# Swapping side chains on a minibinder for a MarR family regulator

The target is a MarR family transcriptional regulator from Methanobacteriales, possibly just one domain of it. Every structure and binding outcome here comes from computational prediction, not measurement.

Target sequence: MDKELLIQVTEEMYLLFPLFKNKLFKHKKSLKHNSMPHSYFHVLKVLKKRGPLPMSEIGRKVCISKSNMTSLIDKLVQNGLTERIPDQNDRRVINIALTEKGNQLIEDWHSHSNQQIMKKLSSISDEDMETLHKSLKNIRTILNKMDES

Starting binder, 94 residues: SNEPEKLLKAMIKMLKKAKKKFEKKKKKTKDPTDKRLYQRLINLAKIRIKALEKAVKEVKKSDDEDEILDIYLDASEDFKFQMSMLDGMESVIQ

Backbone model:
Amino acid sequence: MDKELLIQVTEEMYLLFPLFKNKLFKHKKSLKHNSMPHSYFHVLKVLKKRGPLPMSEIGRKVCISKSNMTSLIDKLVQNGLTERIPDQNDRRVINIALTEKGNQLIEDWHSHSNQQIMKKLSSISDEDMETLHKSLKNIRTILNKMDES
Amino acid sequence: SNEPEKLLKAMIKMLKKAKKKFEKKKKKTKDPTDKRLYQRLINLAKIRIKALEKAVKEVKKSDDEDEILDIYLDASEDFKFQMSMLDGMESVIQ
């Protein structure tokens, strides 16, 4: 294997992942009706997927400190997006759970996010869009060939 | 409430250490290909350091706790991914 080619491909991944995230998936905080700090979205998404969890578990999955997580959870509860409930198996444990309002907010955010991605892509020239399509298809084809085992 | 700023600066410090390590390895090796590859790693570290320095400035200017936390979380996700990639690339050169 050519180590220079391997490094060059890895370098492109290093540069590409943040660029993809920031250009296509990260939305302005100032989007008024679906404006949700990215930190809120991370917590709500974890809770939607996994159900109620202790704050320590959420903090581990979202990769933030205990003090920052406490402040964030307090804000989510204050906004009616989450609530504290006792764990069914250990009453000393307090879980954080989505409210109906919290669940609806994350569903609305997903819908809005998808629309924003399509909007951003439609601003690209036809020539660049064709190149992007071929490039993405090639990446998908190569990744599908990779041995999982 | 200056914890995000301190953590971002710690990330910058770790990247600067990695960059310095790559500079030393580039200087030490006699293989022209390895010199070029270490220079690529140096440049990647520089790009991330600049991005983190910008994040520090944005955190210092903001009085919005939600904005500050968003800047930190975004940087933290990128940092872990990019440090792992730098380590992997360095091991391929060696």

The binder has three helices. Helix 2 and the far end of helix 3 lie against the target's first helix, from Lys3 to Pro18. The near end of helix 3 reaches the target's Pro37 to Ser39 and the loop around its Ile64. This design is the first lead, and each variant is compared with the current lead.

## 1. Glutamate 77 to isoleucine

Following this swap, the binder is predicted to bind about as strongly as before. In helix 3, Glu77 forms a salt bridge with target Lys21, while isoleucine packs against target Phe17. The hydrophobic contact may offset the lost charge pairing. The lead stands.

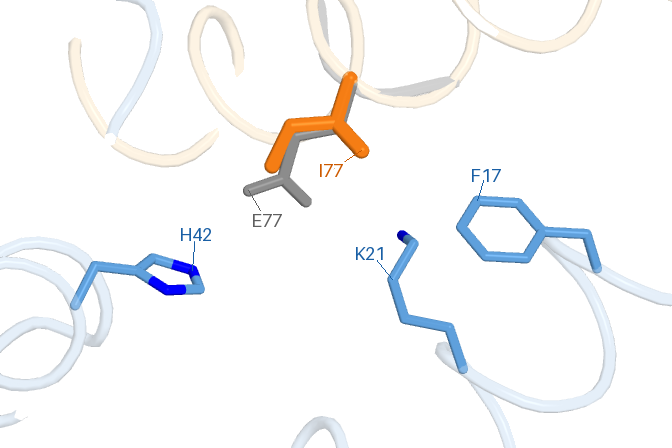
Glutamate 77 to isoleucine near target Phe17, Lys21 and His42, with the old side chain gray, the new one orange and target residues blue. These views use one predicted model apiece and draw its polar contacts as dashes; the text counts only contacts that most of the models share.

## 2. Arginine 48 to alanine, aspartate 70 to glycine

This variant gives a predicted affinity gain and becomes the current lead. Position 48, in helix 2, only grazes target Tyr14 before and after. In helix 3, glycine gives up Asp70's packing on target Pro37 and His38 and its hydrogen bonds to His38 and Ser39. Binder Asp66 now bonds to Ser39, and binder Ile47 packs on target Leu15. Removing a side chain may let the helix settle better, but neither swap is tested alone.

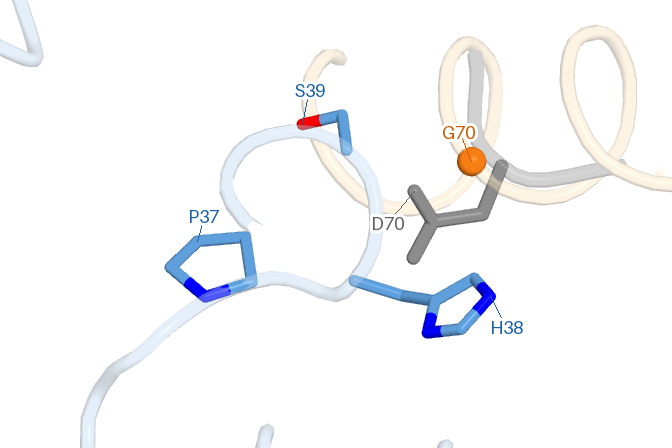
Aspartate 70 to glycine, with target Pro37, His38 and Ser39.

## 3. Leucine 44 to isoleucine, aspartate 78 to glutamine

This variant's engagement with the target likely fades sharply, so it is dropped. In helix 2, Leu44 packs on target Glu11, Tyr14 and Leu15. Isoleucine, branching nearer the backbone, loses Leu15 and a backbone hydrogen bond to Tyr14. In helix 3, neutral Gln78 forfeits the salt bridge to target Lys21. Either change could be responsible.

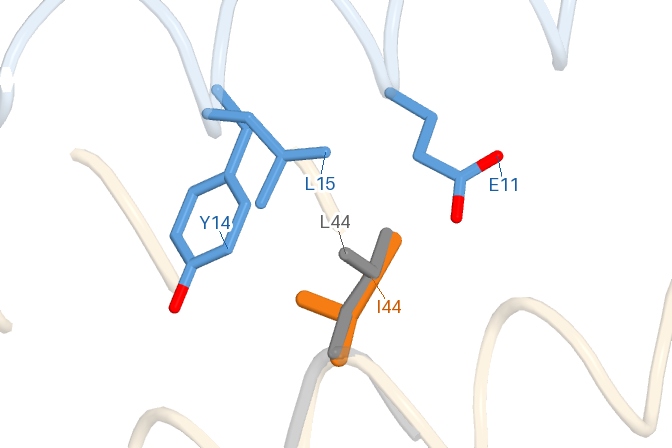
Leucine 44 to isoleucine, with target Glu11, Tyr14 and Leu15.

## 4. Lysine 80 to arginine, phenylalanine 81 to tryptophan

When these helix 3 swaps are modeled, the complex is essentially unaffected, and the lead stays. Arg80 keeps lysine's packing on target Cys63. Trp81 covers the same target patch as phenylalanine: Met13, Tyr14, Phe17 and Pro18. The larger ring seems to fit without finding new partners.

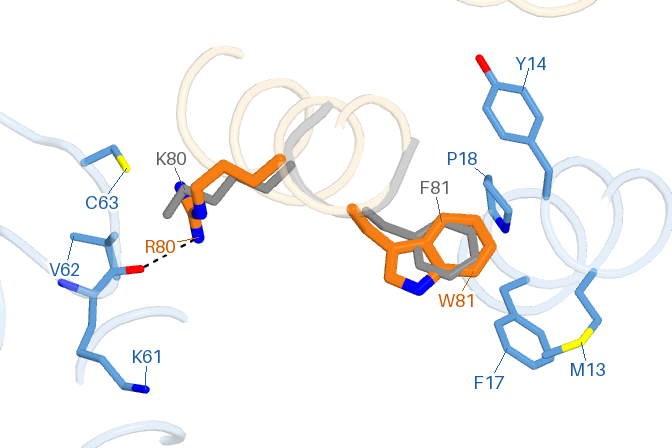
Phenylalanine 81 to tryptophan and lysine 80 to arginine, with target Met13, Tyr14, Phe17, Pro18 and Lys61 to Cys63.

## 5. Lysine 80 to isoleucine, leucine 86 to alanine

Introduced into the current lead, these helix 3 swaps severely impair predicted binding and are discarded. Ile80 largely loses touch with target Cys63, as does Ala86 with target Tyr14. Helix 2 contacts also rearrange, with Leu37 leaving target Lys3 and Glu4. Shrinking Leu86 plausibly leaves a gap beside the tyrosine ring, though that swap is not isolated.

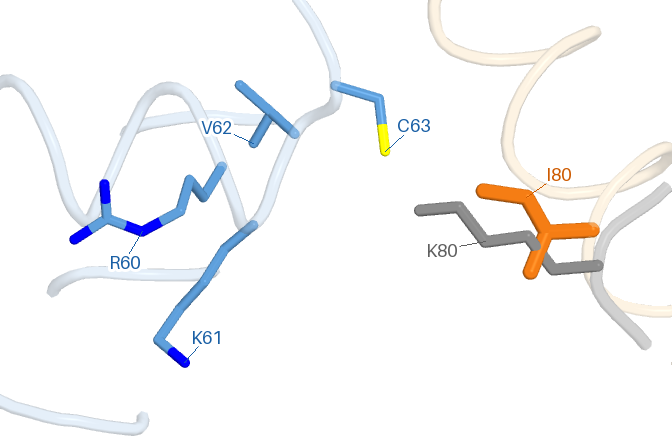
Lysine 80 to isoleucine, with target Arg60, Lys61, Val62 and Cys63.

## 6. Arginine 40 to leucine, isoleucine 93 to leucine

With these swaps, the design is likely a far poorer binder than the current lead, which stays. In helix 2, Arg40 packs on target Gln8 and forms a salt bridge with Glu11; leucine merely packs on Glu11. At the end of helix 3, Leu93 loses isoleucine's packing on target Ile7 and backbone hydrogen bond to Lys3. Both losses could contribute.

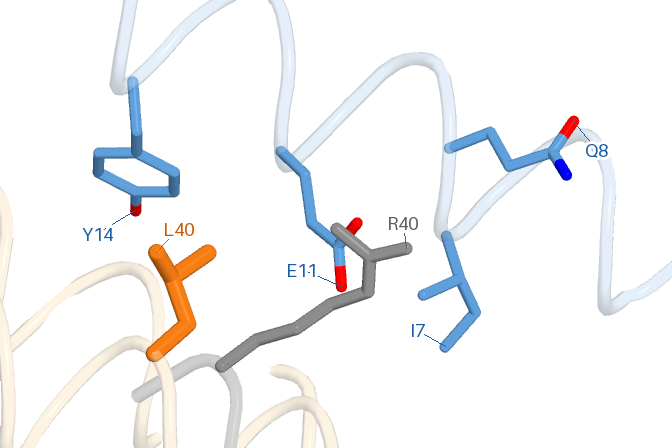
Arginine 40 to leucine, with target Ile7, Gln8, Glu11 and Tyr14.

## 7. Leucine 44 to tyrosine

Following this swap, the binder is predicted to bind much more weakly, and the lead is unchanged. Tyrosine still packs on target Glu11, Tyr14 and Leu15, with a hydrogen bond to Glu11's backbone replacing that to Tyr14. Elsewhere, binder Ile47, Glu77 and Phe81 lose their respective contacts with target Leu15, Lys21 and Met13. The ring may be too bulky, disturbing both contacting helices.

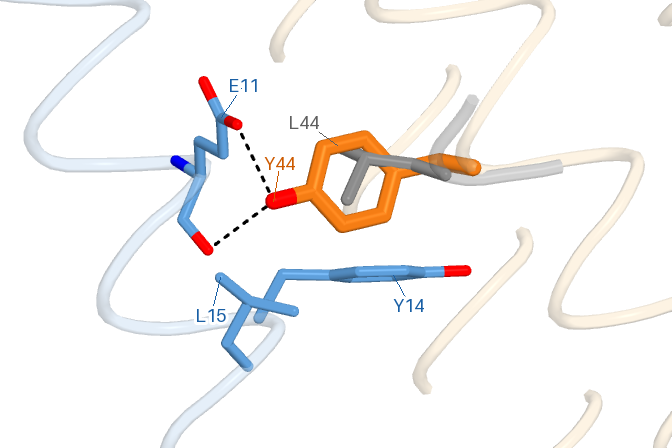
Leucine 44 to tyrosine, with target Glu11, Tyr14 and Leu15.

## 8. Leucine 37 to methionine

This variant gives predicted affinity parity and is not adopted. Flexible methionine reproduces leucine's packing from helix 2 onto target Lys3, Glu4 and Ile7. Binder Asp34 loses its salt bridge to Lys3, apparently at little cost.

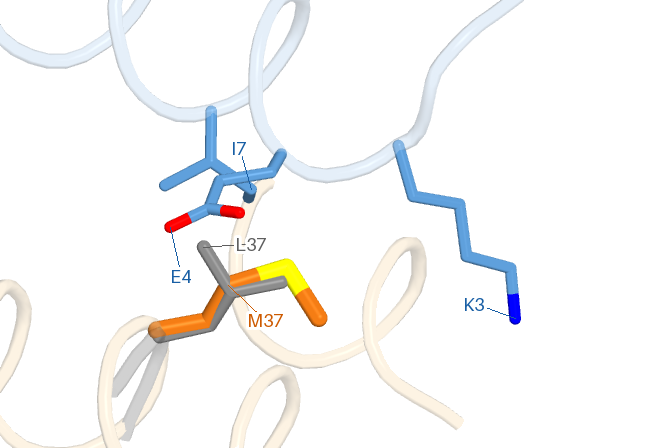
Leucine 37 to methionine, with target Lys3, Glu4 and Ile7.

## 9. Tyrosine 72 to glutamine

This variant's engagement with the target likely intensifies, making it the current lead. From helix 3, glutamine keeps tyrosine's hydrogen bond to the backbone of target Cys63 but sheds its packing on Ile64. Binder Glu3 regains a hydrogen bond to target Ser67. A slimmer polar side chain may suit this loop, whose backbone offers hydrogen bonding partners.

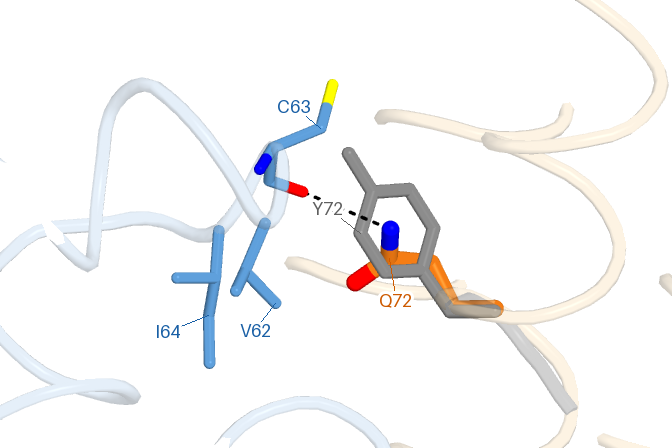
Tyrosine 72 to glutamine, with target Val62, Cys63 and Ile64.

## 10. Leucine 37 to phenylalanine, glutamine 72 to alanine

When this pair is modeled, the complex is destabilized, so neither swap is kept. Phe37 retains leucine's target partners, although nearby binder Arg40 leaves target Gln8. Ala72 loses the hydrogen bond to target Cys63. That missing bond or the bulk at position 37 could explain the decline.

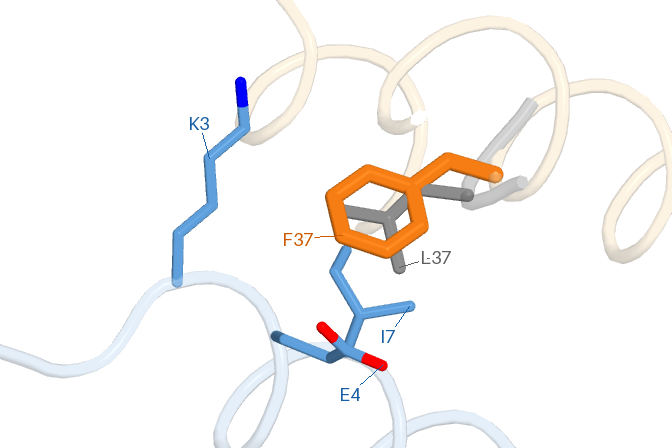
Leucine 37 to phenylalanine, with target Lys3, Glu4 and Ile7.

## 11. Lysine 80 to arginine

Swapped into the current lead, arginine does not appreciably alter predicted binding and is left out. It still packs on target Cys63 and adds hydrogen bonds to the backbones of Arg60 and Lys61. These may be too exposed to water to help.

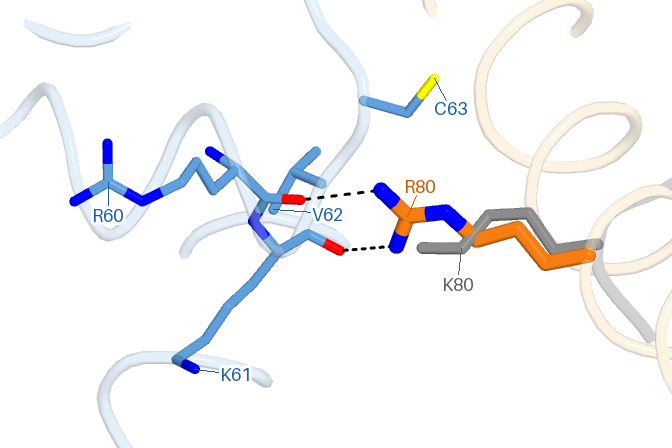
Lysine 80 to arginine, with target Arg60, Lys61, Val62 and Cys63.

## 12. Arginine 36 to lysine

Lysine here leaves the binder likely on par with the current lead, which stays. In helix 2, Arg36 forms a salt bridge with target Glu4, which lysine scarcely reaches. This pairing appears dispensable.

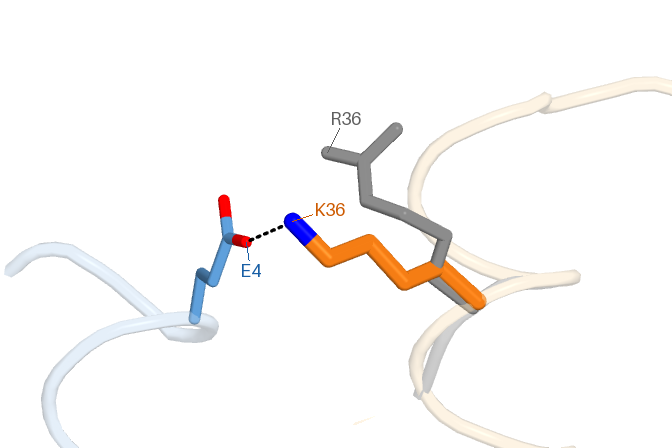
Arginine 36 to lysine, with target Glu4.

## 13. Glycine 70 to aspartate, methionine 89 to leucine

Following these helix 3 swaps, the binder is predicted to bind more weakly, and both are dropped. Leu89 keeps methionine's packing on target Ile7 and Thr10. Asp70 restores hydrogen bonds to target His38 and Ser39, but binder Asp74 loses its bonds to target His38 and His42, and binder Leu73 leaves target Val62. As in variant 2, aspartate may be displacing its neighbors, though the paired swap prevents a firm attribution.

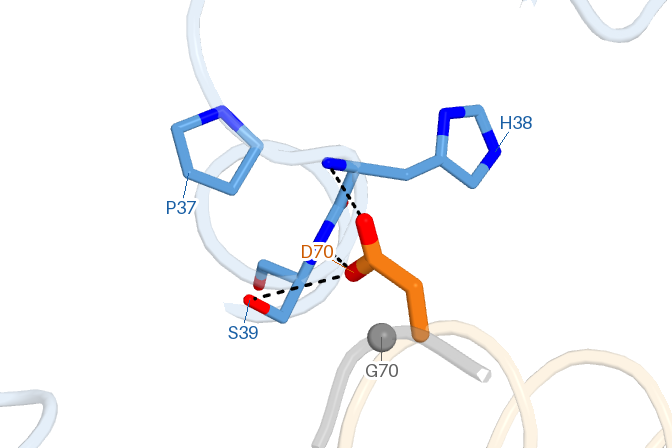
Glycine 70 to aspartate, with target Pro37, His38 and Ser39.

## 14. Isoleucine 93 to valine

This variant shows predicted parity in affinity, so the lead remains. Valine preserves the packing on target Ile7 and the backbone hydrogen bond to Lys3. Its isoleucine-like branching may explain why it holds contacts that Leu93 loses in variant 6.

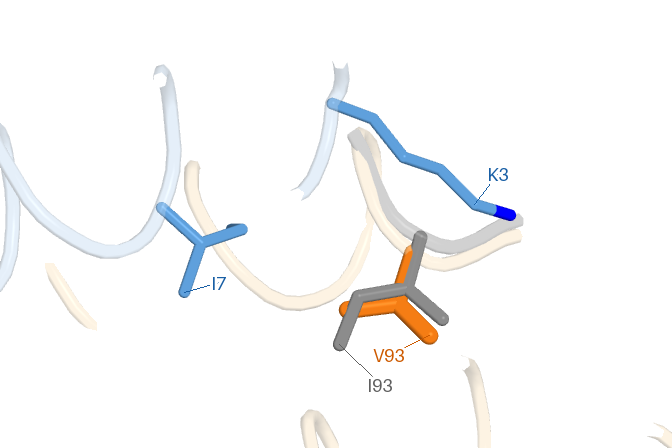
Isoleucine 93 to valine, with target Lys3 and Ile7.

## 15. Lysine 80 to leucine, valine 92 to threonine

This variant's engagement with the target likely remains steady, and it is not carried forward. Leu80 only brushes target Cys63. Near the end of helix 3, Thr92 keeps valine's packing on target Leu6 and Ile7 but loses Lys3. Position 80's tolerance here points toward Ala86 as the problem in variant 5, without proving it.

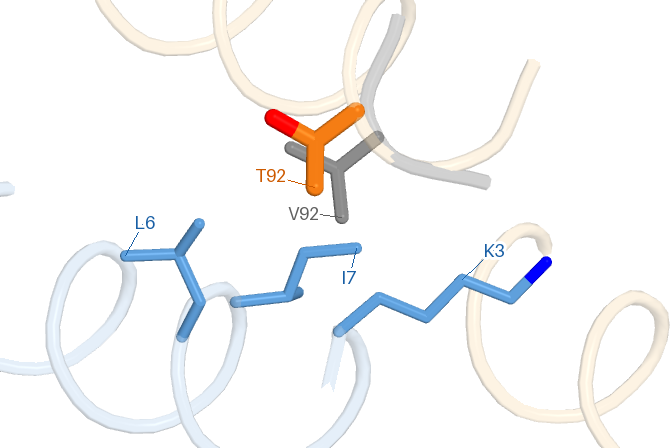
Valine 92 to threonine, with target Lys3, Leu6 and Ile7.

## 16. Valine 92 to glutamine

When glutamine is modeled here, the complex is about as stable as before, and the lead holds. Like threonine, it packs on target Leu6 and Ile7 while losing Lys3, suggesting that this edge position accepts polar side chains.

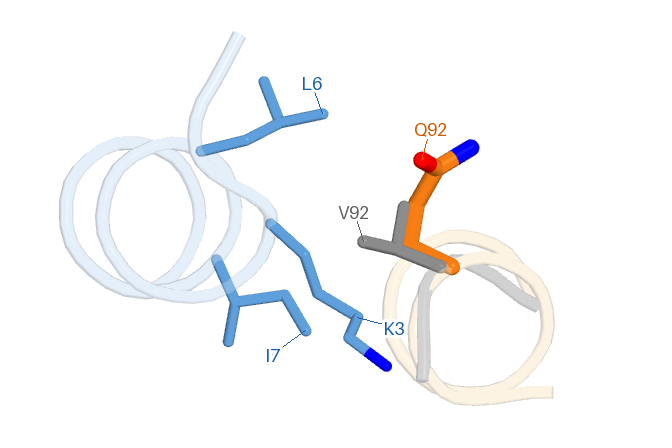
Valine 92 to glutamine, with target Lys3, Leu6 and Ile7.

## 17. Phenylalanine 81 to tyrosine

Swapped into the current lead, tyrosine leaves predicted binding much the same and is not retained. It stays on target Tyr14 and Phe17, but exchanges packing on Met13 and Pro18 for a hydrogen bond to Met13's backbone. The trade appears even.

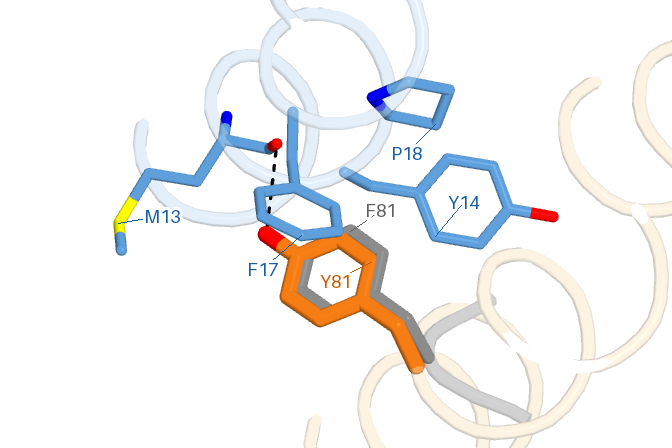
Phenylalanine 81 to tyrosine, with target Met13, Tyr14, Phe17 and Pro18.

## 18. Serine 76 to leucine

Leucine here likely makes a poorer binder than the current lead and is dropped. Both side chains pack from helix 3 on target Cys63, but binder Glu3 loses target Ser67 and binder Phe81 loses target Met13. The extra bulk may nudge the binder out of position.

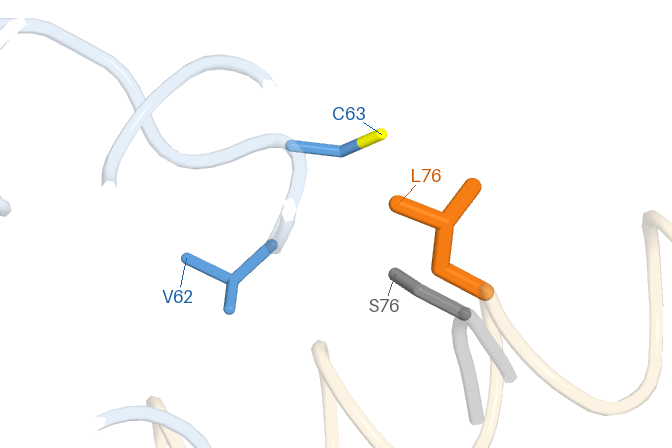
Serine 76 to leucine, with target Val62 and Cys63.

## The best design

Variant 9 is the best overall, carrying arginine 48 to alanine, aspartate 70 to glycine and tyrosine 72 to glutamine. It is predicted to bind better than the start, and its interface is modeled with confidence.

Final sequence: SNEPEKLLKAMIKMLKKAKKKFEKKKKKTKDPTDKRLYQRLINLAKIAIKALEKAVKEVKKSDDEDEILGIQLDASEDFKFQMSMLDGMESVIQ

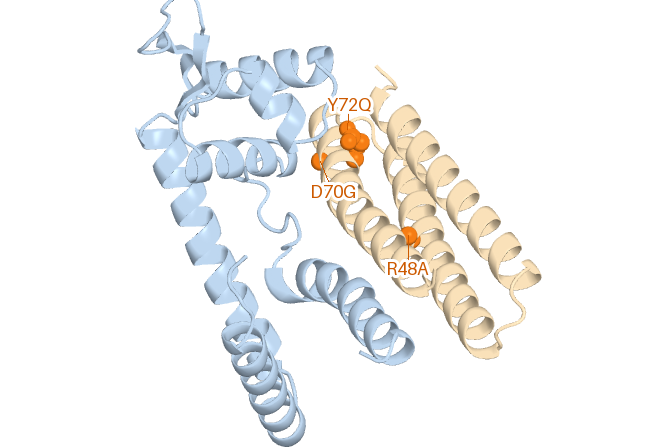
The final complex, with the target pale blue, the binder pale orange and side chains that differ from the start as orange spheres.

## What this target wants

The predictions favor hydrophobic cover along the target's first helix. Around target Tyr14, that means binder Leu44, Met85, Leu86 and an aromatic ring at 81. Around target Ile7, it means leucine or methionine at 37, Met89, and isoleucine or valine at 93. Binder Arg40 and Asp78, paired with target Glu11 and Lys21, look worth keeping, although each is changed only alongside another swap.

Near the target's Cys63 loop, the predictions favor modest side chains: glutamine at binder position 72 and serine at 76. Glycine at 70, facing target His38 and Ser39, is favored on the evidence of paired swaps. Positions 36, 77, 80 and 92 accept some substitutions without predicted gain.

The clearest things to avoid are tyrosine at 44 and leucine at 76. Isoleucine at 44, alanine at 86 and leucine at 93 are also suspect. Across these models, an added contact seems to matter less than a side chain that leaves its neighbors well seated.